# Nanobody variants against a DUF861 domain-containing protein

The target is a DUF861 domain-containing protein from an Acidimicrobiia bacterium.

Target sequence: MQSIKSDLETLESTRIDGGIRVGADTGKPHTWYSELFDRDDIEVGLWGCTPGGWQIDDRPDTEVVHVLRGRARITDHDGGSYEVGAGDIFVMPAGWSGRWDILEDLEKLYVIINDGGGK

Starting nanobody, numbered sequentially along its chain: DVQLVESGGGLVQPGGSLRLSCVASGFTFSDFYMGWVRQAPGKGLEWVSEIKKRGTTRYADSVKGRFAISRDNAKNTLYLQMNRLKPEDTAVYYCARGEPGRHFFSYAGQGTQVTVSS

Predicted complex (target, then binder):
Amino acid sequence: MQSIKSDLETLESTRIDGGIRVGADTGKPHTWYSELFDRDDIEVGLWGCTPGGWQIDDRPDTEVVHVLRGRARITDHDGGSYEVGAGDIFVMPAGWSGRWDILEDLEKLYVIINDGGGK
Amino acid sequence: DVQLVESGGGLVQPGGSLRLSCVASGFTFSDFYMGWVRQAPGKGLEWVSEIKKRGTTRYADSVKGRFAISRDNAKNTLYLQMNRLKPEDTAVYYCARGEPGRHFFSYAGQGTQVTVSS
Repeated sequence: MQSIKSDLETLESTRIDGGIRVGADTGKPHTWYSELFDRDDIEVGLWGCTPGGWQIDDRPDTEVVHVLRGRARITDHDGGSYEVGAGDIFVMPAGWSGRWDILEDLEKLYVIINDGGGK
Repeated sequence: DVQLVESGGGLVQPGGSLRLSCVASGFTFSDFYMGWVRQAPGKGLEWVSEIKKRGTTRYADSVKGRFAISRDNAKNTLYLQMNRLKPEDTAVYYCARGEPGRHFFSYAGQGTQVTVSS
């Protein structure tokens, strides 16, 4: 088994069109992604999205996000909200409910962790 | 053009079973996560299940142990076996193509109605 190396330029050159997000209730957010590492338990890659918003209920996995560009508002179901932009890091844990609002074309590095924890 | 065509819905008594199918075209089926979402009358979309490219499955708590998702990459077909159906499973069921990260589906079909009623 070998380590895997890439860079932003290479990953951005291999974008897969994600289309318009199903379930968006504002805007027409159009997504793309590029996968660096994809195992059943861990997914790592880049993701991009144009402005728009949607609700997430009872997230089944944990996602660590490093925002590379753009802006979004993240709203927790319990009422708290904050904005994220380039350089910010945040975590949406498994079980999280909340809302994304993409405010400017956003790109993120994601790490998605499927710890088998659907119980 | 991405197309997803669901079938297999119908009317069934509580405790019964149904098997849903979804035939996909317009993309390389084996390269994508696939899943099922549903919409009960007057409600929003609810994530039900997903299956990853290599076959790992996940389920919403409300269906775990009763529903089984599977795929046949050679036939570009996604399946949902629904057992021990309950009235609260009544919904339009949509086949959907996924992205990395659950609850991120970009395409959905027209849906197939499942009605669980005595």

All binding outcomes are computed from structures that are themselves predicted; nothing is measured.

## K52N/F104A

How does the starting nanobody respond when K52N/F104A shortens two side chains?

Prediction: The variant is a far better predicted binder and becomes the baseline. Binder K52 forms a salt bridge with target E43 and a hydrogen bond to the D40 backbone, whereas N52 simply hydrogen-bonds to D40. Binder F104 rests against target R21 and W54, while A104 only grazes R21. Asparagine may fit better, or losing the ring may relieve crowding, but neither replacement can be credited alone.

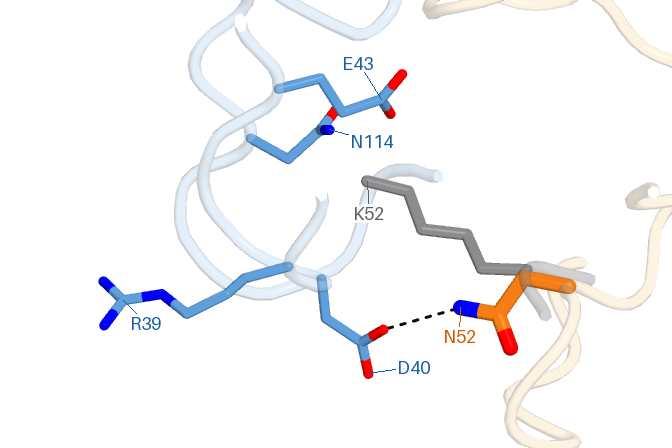
K52N near target R39, D40, E43 and N114, with the old side chain gray, the new one orange and target residues blue. Dashes in these pictures mark polar contacts in a single prediction; some don't hold up in repeat predictions, and the text doesn't count them.

## R58Y

What follows when R58Y trades a flexible, charged side chain for an aromatic one?

Prediction: The replacement is expected to enhance affinity and is carried forward. Binder R58 lies along target G117 and G118, hydrogen-bonding to the G118 backbone; Y58 only brushes target D40 and N114. These light contacts hardly explain the gain, though new hydrogen bonds from binder Y33 to target D38 and from binder R102 to the target P60 backbone may contribute.

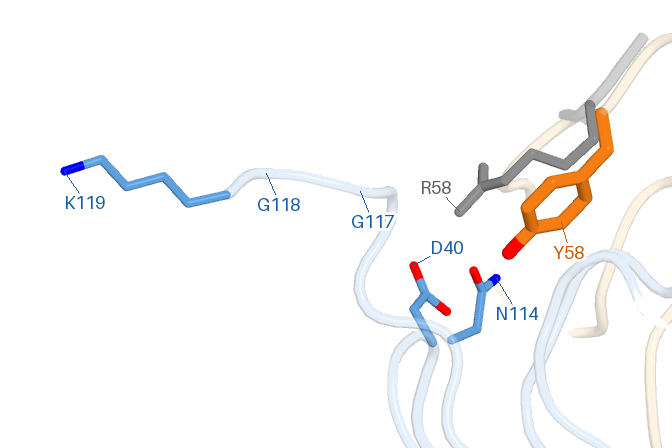
R58Y with target D40, N114, G117 and G118.

## H103N

Does it matter if H103N exchanges an imidazole ring for a smaller amide?

Prediction: The modelled interaction gets stronger, and N103 joins the baseline. Both side chains touch target P60, so the benefit may be indirect. Binder W47 now meets P60 too, and binder Y58 settles against target N114 and hydrogen-bonds to the D40 backbone. These gains seem to outweigh lost hydrogen bonds to target D17, E43 and P60.

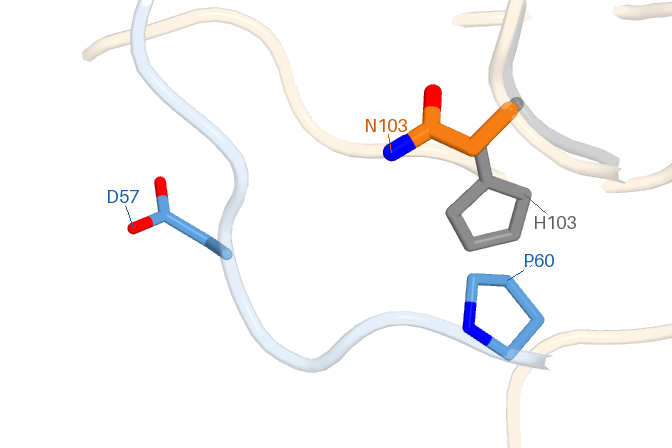
H103N beside target D57 and P60.

## A104W

What does the large indole of A104W do?

Prediction: It makes a poorer predicted binder, so A104 stays. Alanine scarcely reaches target R21, while tryptophan contacts target R21, W47 and W54. The added contacts do not explain the decline, although fitting a rigid ring here may cost more than it returns.

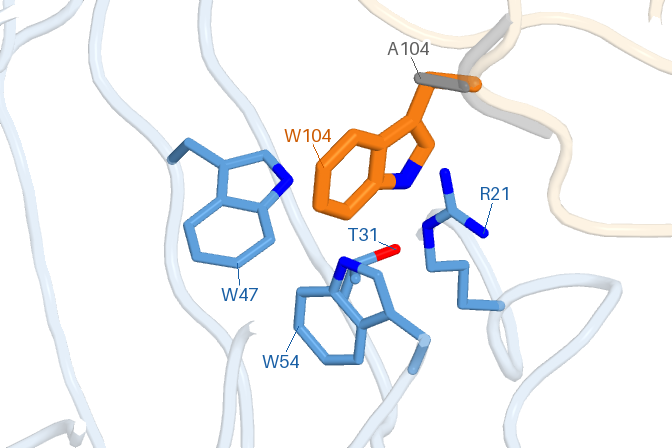
A104W among target R21, T31, W47 and W54.

## P100H/R102M

How does P100H/R102M, with both replacements in the nanobody's third binding loop, compare with the baseline?

Prediction: The pair is expected to reduce affinity and is dropped. Binder P100 sits against target Y33 and Y110; H100 leaves Y33, keeps Y110, adds W47 and I112, and hydrogen-bonds to K108. Binder M102 retains arginine's contacts with target P60 and D61 but cannot form its salt bridge to E43. Losing either that charge pair or proline's rigidity could be responsible.

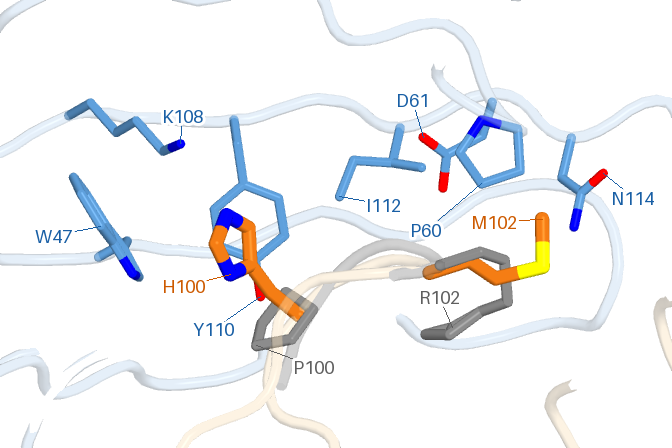
P100H/R102M with target W47, P60, D61, K108, Y110 and I112.

## R54H

What happens when R54H puts histidine in place of arginine?

Prediction: The modelled interaction gets weaker, and R54 is retained. The binder's arginine forms salt bridges with target D38 and D40 and hydrogen bonds to the backbones of D38 and R39. Histidine makes no lasting contact. Shorter and mostly uncharged, it is probably a poor match for this acidic patch.

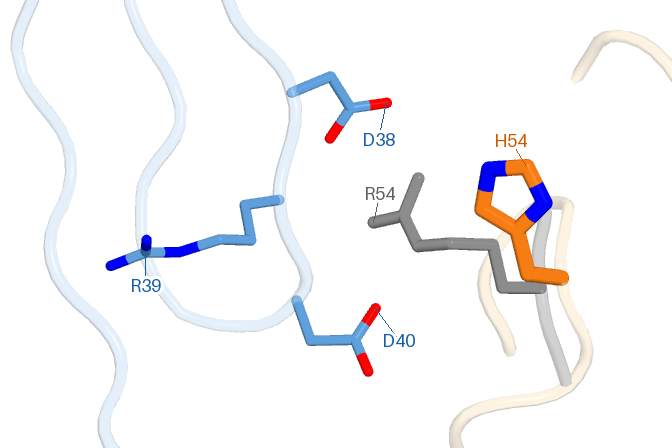
R54H beside target D38, R39 and D40.

## G101M

G101M adds a long hydrophobic side chain where there is none. What is the effect?

Prediction: It is predicted to be very harmful, so glycine stays. The backbone of binder G101 hydrogen-bonds to target E43. Methionine gives up that bond and reaches target W47, Y110 and I112, while binder Y58 loses its hold on target D40 and N114. Glycine may permit a close backbone approach that hydrophobic contact cannot replace.

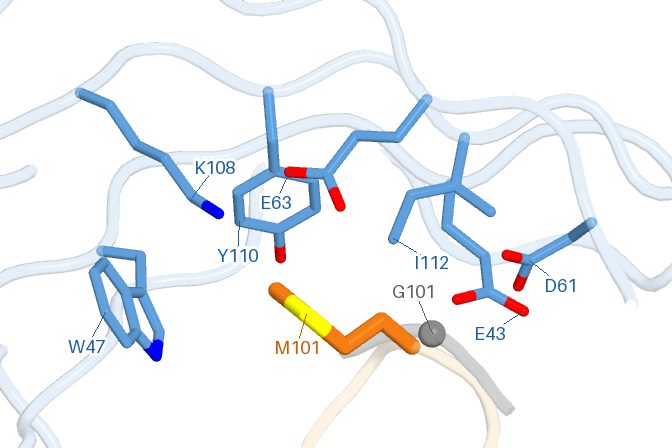
G101M with target E43, W47, Y110 and I112.

## F32R

How does the nanobody fare when F32R turns an aromatic residue into a positive one?

Prediction: It becomes a far poorer predicted binder, and the baseline stands. Binder F32 leans on target I16, a natural pairing of nonpolar side chains. The arginine variant cannot be placed reliably on the target, so its contacts are unknown. Loss of the hydrophobic pairing is a plausible but uncertain cause.

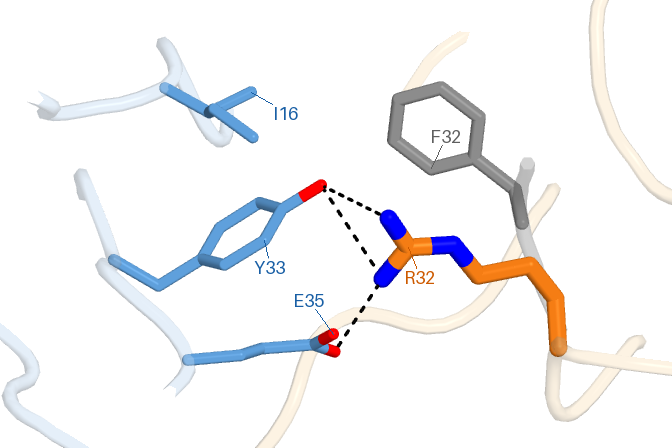
F32R with target I16, Y33 and E35.

## Y58H

What comes of exchanging one ring for another with Y58H?

Prediction: The modelled interaction gets much weaker, so Y58 remains. The binder's tyrosine hydrogen-bonds to the target D40 backbone and rests on N114; histidine merely skims target K119. Binder W47 also parts from target P60. The smaller ring probably lacks the reach to bridge D40 and N114.

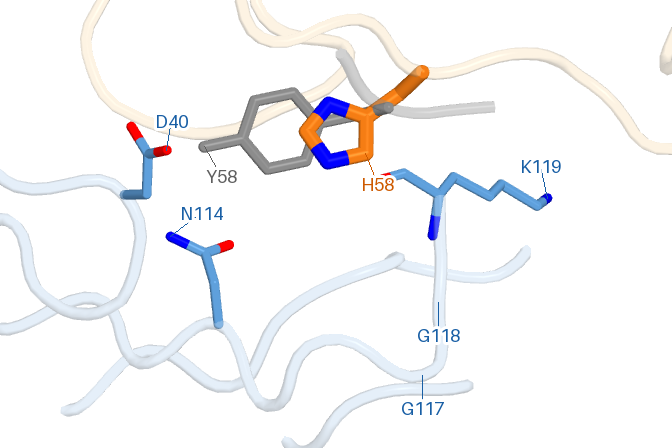
Y58H with target D40, N114 and K119.

## S106Y

S106Y keeps a hydroxyl but mounts it on a ring. How does that compare?

Prediction: This is expected to reduce affinity sharply and is not kept. Binder S106 lies against target G18 and G19 and hydrogen-bonds to the G18 backbone. Tyrosine spreads onto target I20, R21 and T31 but loses that bond, and binder R97 loses its own bond to G18. A small polar side chain seems better suited to approaching this glycine-rich strand.

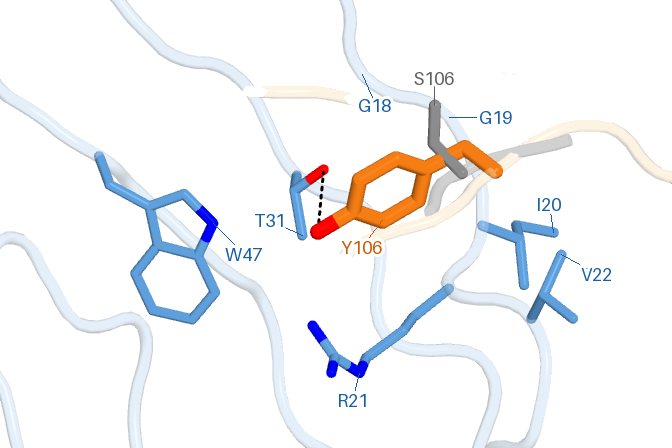
S106Y along target G18, G19, I20, R21 and T31.

## T56R

What does the extra positive charge of T56R do?

Prediction: It is predicted to be harmless but no improvement, so the baseline keeps T56. The binder's threonine hydrogen-bonds to target D40, whereas arginine forms a salt bridge with neighbouring D41. Binder Y58 gains a hydrogen bond to D41, but binder N52 loses its bond to D40 and R54 fits less closely against target D38 and R39. The gains and losses appear to cancel.

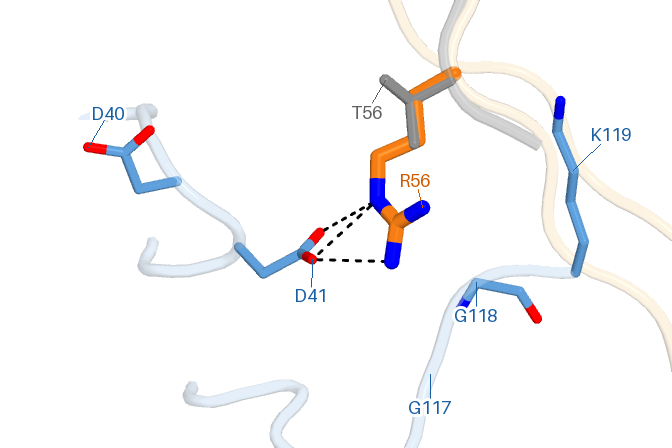
T56R near target D40 and D41.

## Y33F

Does removing the binder's hydroxyl with Y33F make a difference?

Prediction: The variant is a poorer predicted binder and is set aside. Binder Y33 touches target D38 and E43 and hydrogen-bonds to D38. Phenylalanine still touches D38 but loses both the bond and the E43 contact, suggesting that the hydroxyl is what suits this ring to its acidic surroundings.

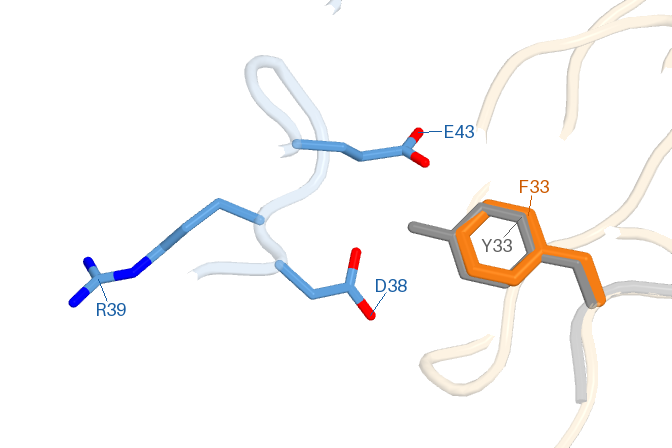
Binder Y33F with target D38, R39 and E43.

## A104Q

How is the flexible, polar side chain of A104Q received?

Prediction: Expected affinity is about the same, and A104 stays. Glutamine turns alanine's glancing contact with target R21 into a hydrogen bond. That bond may only repay the cost of ordering the side chain and displacing water from it.

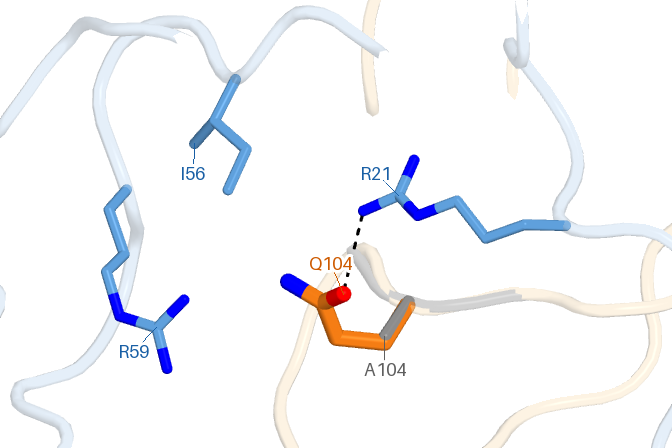
A104Q with target R21, I56 and R59.

## F105S

What results when F105S swaps a phenyl ring for a hydroxyl?

Prediction: The replacement is predicted to be harmful, so F105 is kept. Both residues make a backbone-to-backbone hydrogen bond with target V22, but only phenylalanine also nestles against that valine. Binder A108 loses contact with V22 as well. Nonpolar cover probably adds to what the backbone pairing provides.

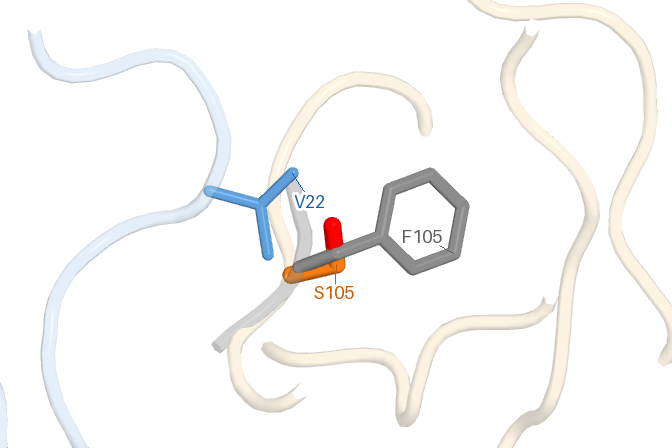
F105S beside target V22.

## Y58L/P100L

How do the two leucines of Y58L/P100L perform?

Prediction: They give a far poorer predicted binder, and neither is adopted. Binder L58 lacks tyrosine's hydrogen bond to target D40 and only grazes N114 and G117. Binder L100 keeps proline's contacts with target Y33 and Y110 and adds W47 and I112, but neighbouring binder E99 loses its hydrogen bond to target T31. Given Y58H, losing tyrosine is a likely contributor, though the two effects cannot be separated.

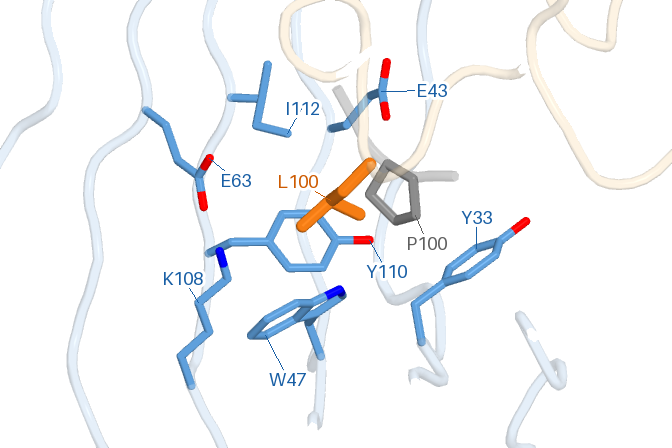
P100L among target Y33, W47, Y110 and I112.

## P100G

What happens when P100G replaces the most constrained residue with the most flexible?

Prediction: The modelled interaction gets much weaker, and proline remains. Its ring fits against target Y33 and Y110, whereas glycine keeps only a faint contact with Y110. Proline probably supplies both a compact nonpolar surface and a defined loop shape, and glycine offers neither.

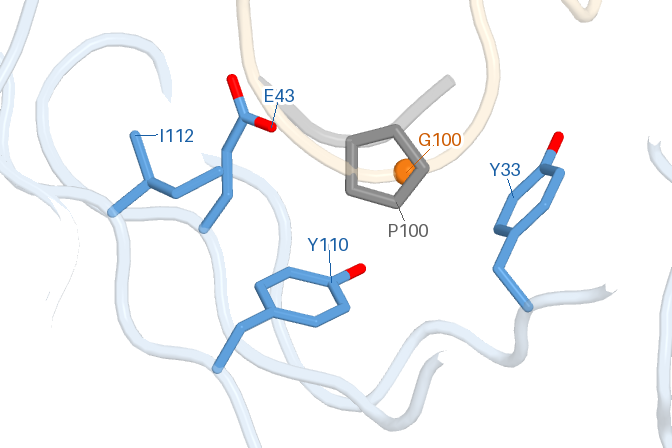
P100G with target Y33, E43, Y110 and I112.

## Y58N

Y58N offers an amide in place of a phenol. What is the outcome?

Prediction: It is expected to reduce affinity greatly, leaving the baseline unchanged. Binder N58 has no steady partner, forfeiting tyrosine's contacts with target D40 and N114, and binder W47 again separates from target P60. As with histidine, the ability to hydrogen-bond seems insufficient without tyrosine's length and shape.

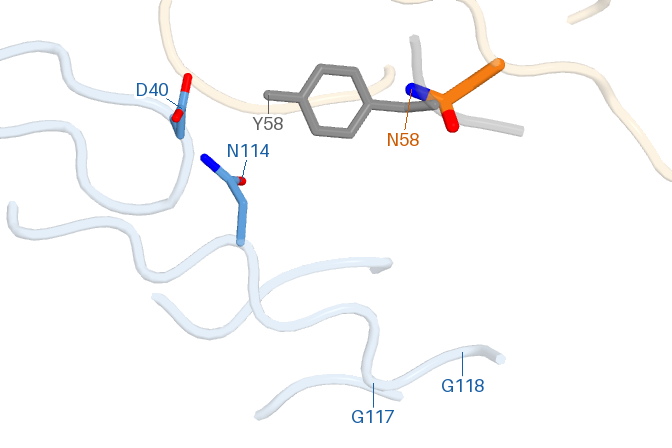
Y58N with target D40, N114, G117 and G118.

## What this target wants from a binder

The best design carries K52N/R58Y/H103N/F104A. It is a far better predicted binder than the start, and its interface is modelled with confidence.

Final sequence: DVQLVESGGGLVQPGGSLRLSCVASGFTFSDFYMGWVRQAPGKGLEWVSEINKRGTTYYADSVKGRFAISRDNAKNTLYLQMNRLKPEDTAVYYCARGEPGRNAFSYAGQGTQVTVSS

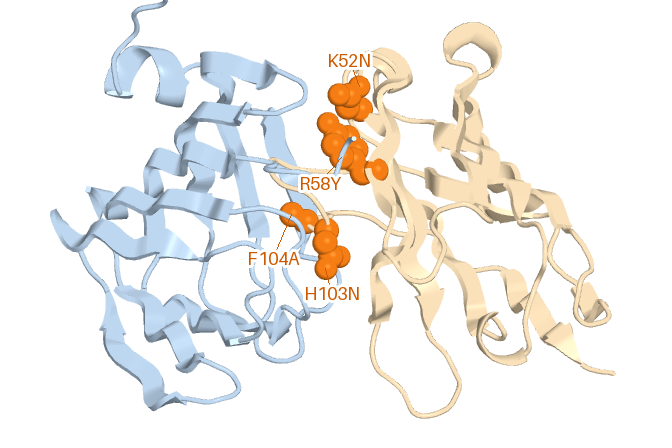
The whole final complex, with the target pale blue, the binder pale orange and side chains that differ from the start as orange spheres.

Around the target's acidic D38, D40 and E43, the predictions favor well-placed hydrogen-bond donors and positive charge: tyrosine at binder positions 33 and 58, and arginine at 54. Binder N52 and R102 also engage this patch, though neither is tested alone. Further charge at position 56 brings no predicted gain.

Nonpolar contact is favored where binder F32 meets target I16, binder F105 meets target V22, and binder P100 meets target Y33 and Y110. Elsewhere in the third binding loop, the predictions prefer compact residues: glycine at 101, asparagine at 103, serine at 106 and alanine at 104, where glutamine is also tolerated.

The predictions argue against shortening binder Y58, removing the rings of F32, P100 or F105, and putting large hydrophobic or aromatic side chains at 101, 104 or 106. Those larger residues touch more of the target, yet each weakens the modelled interaction.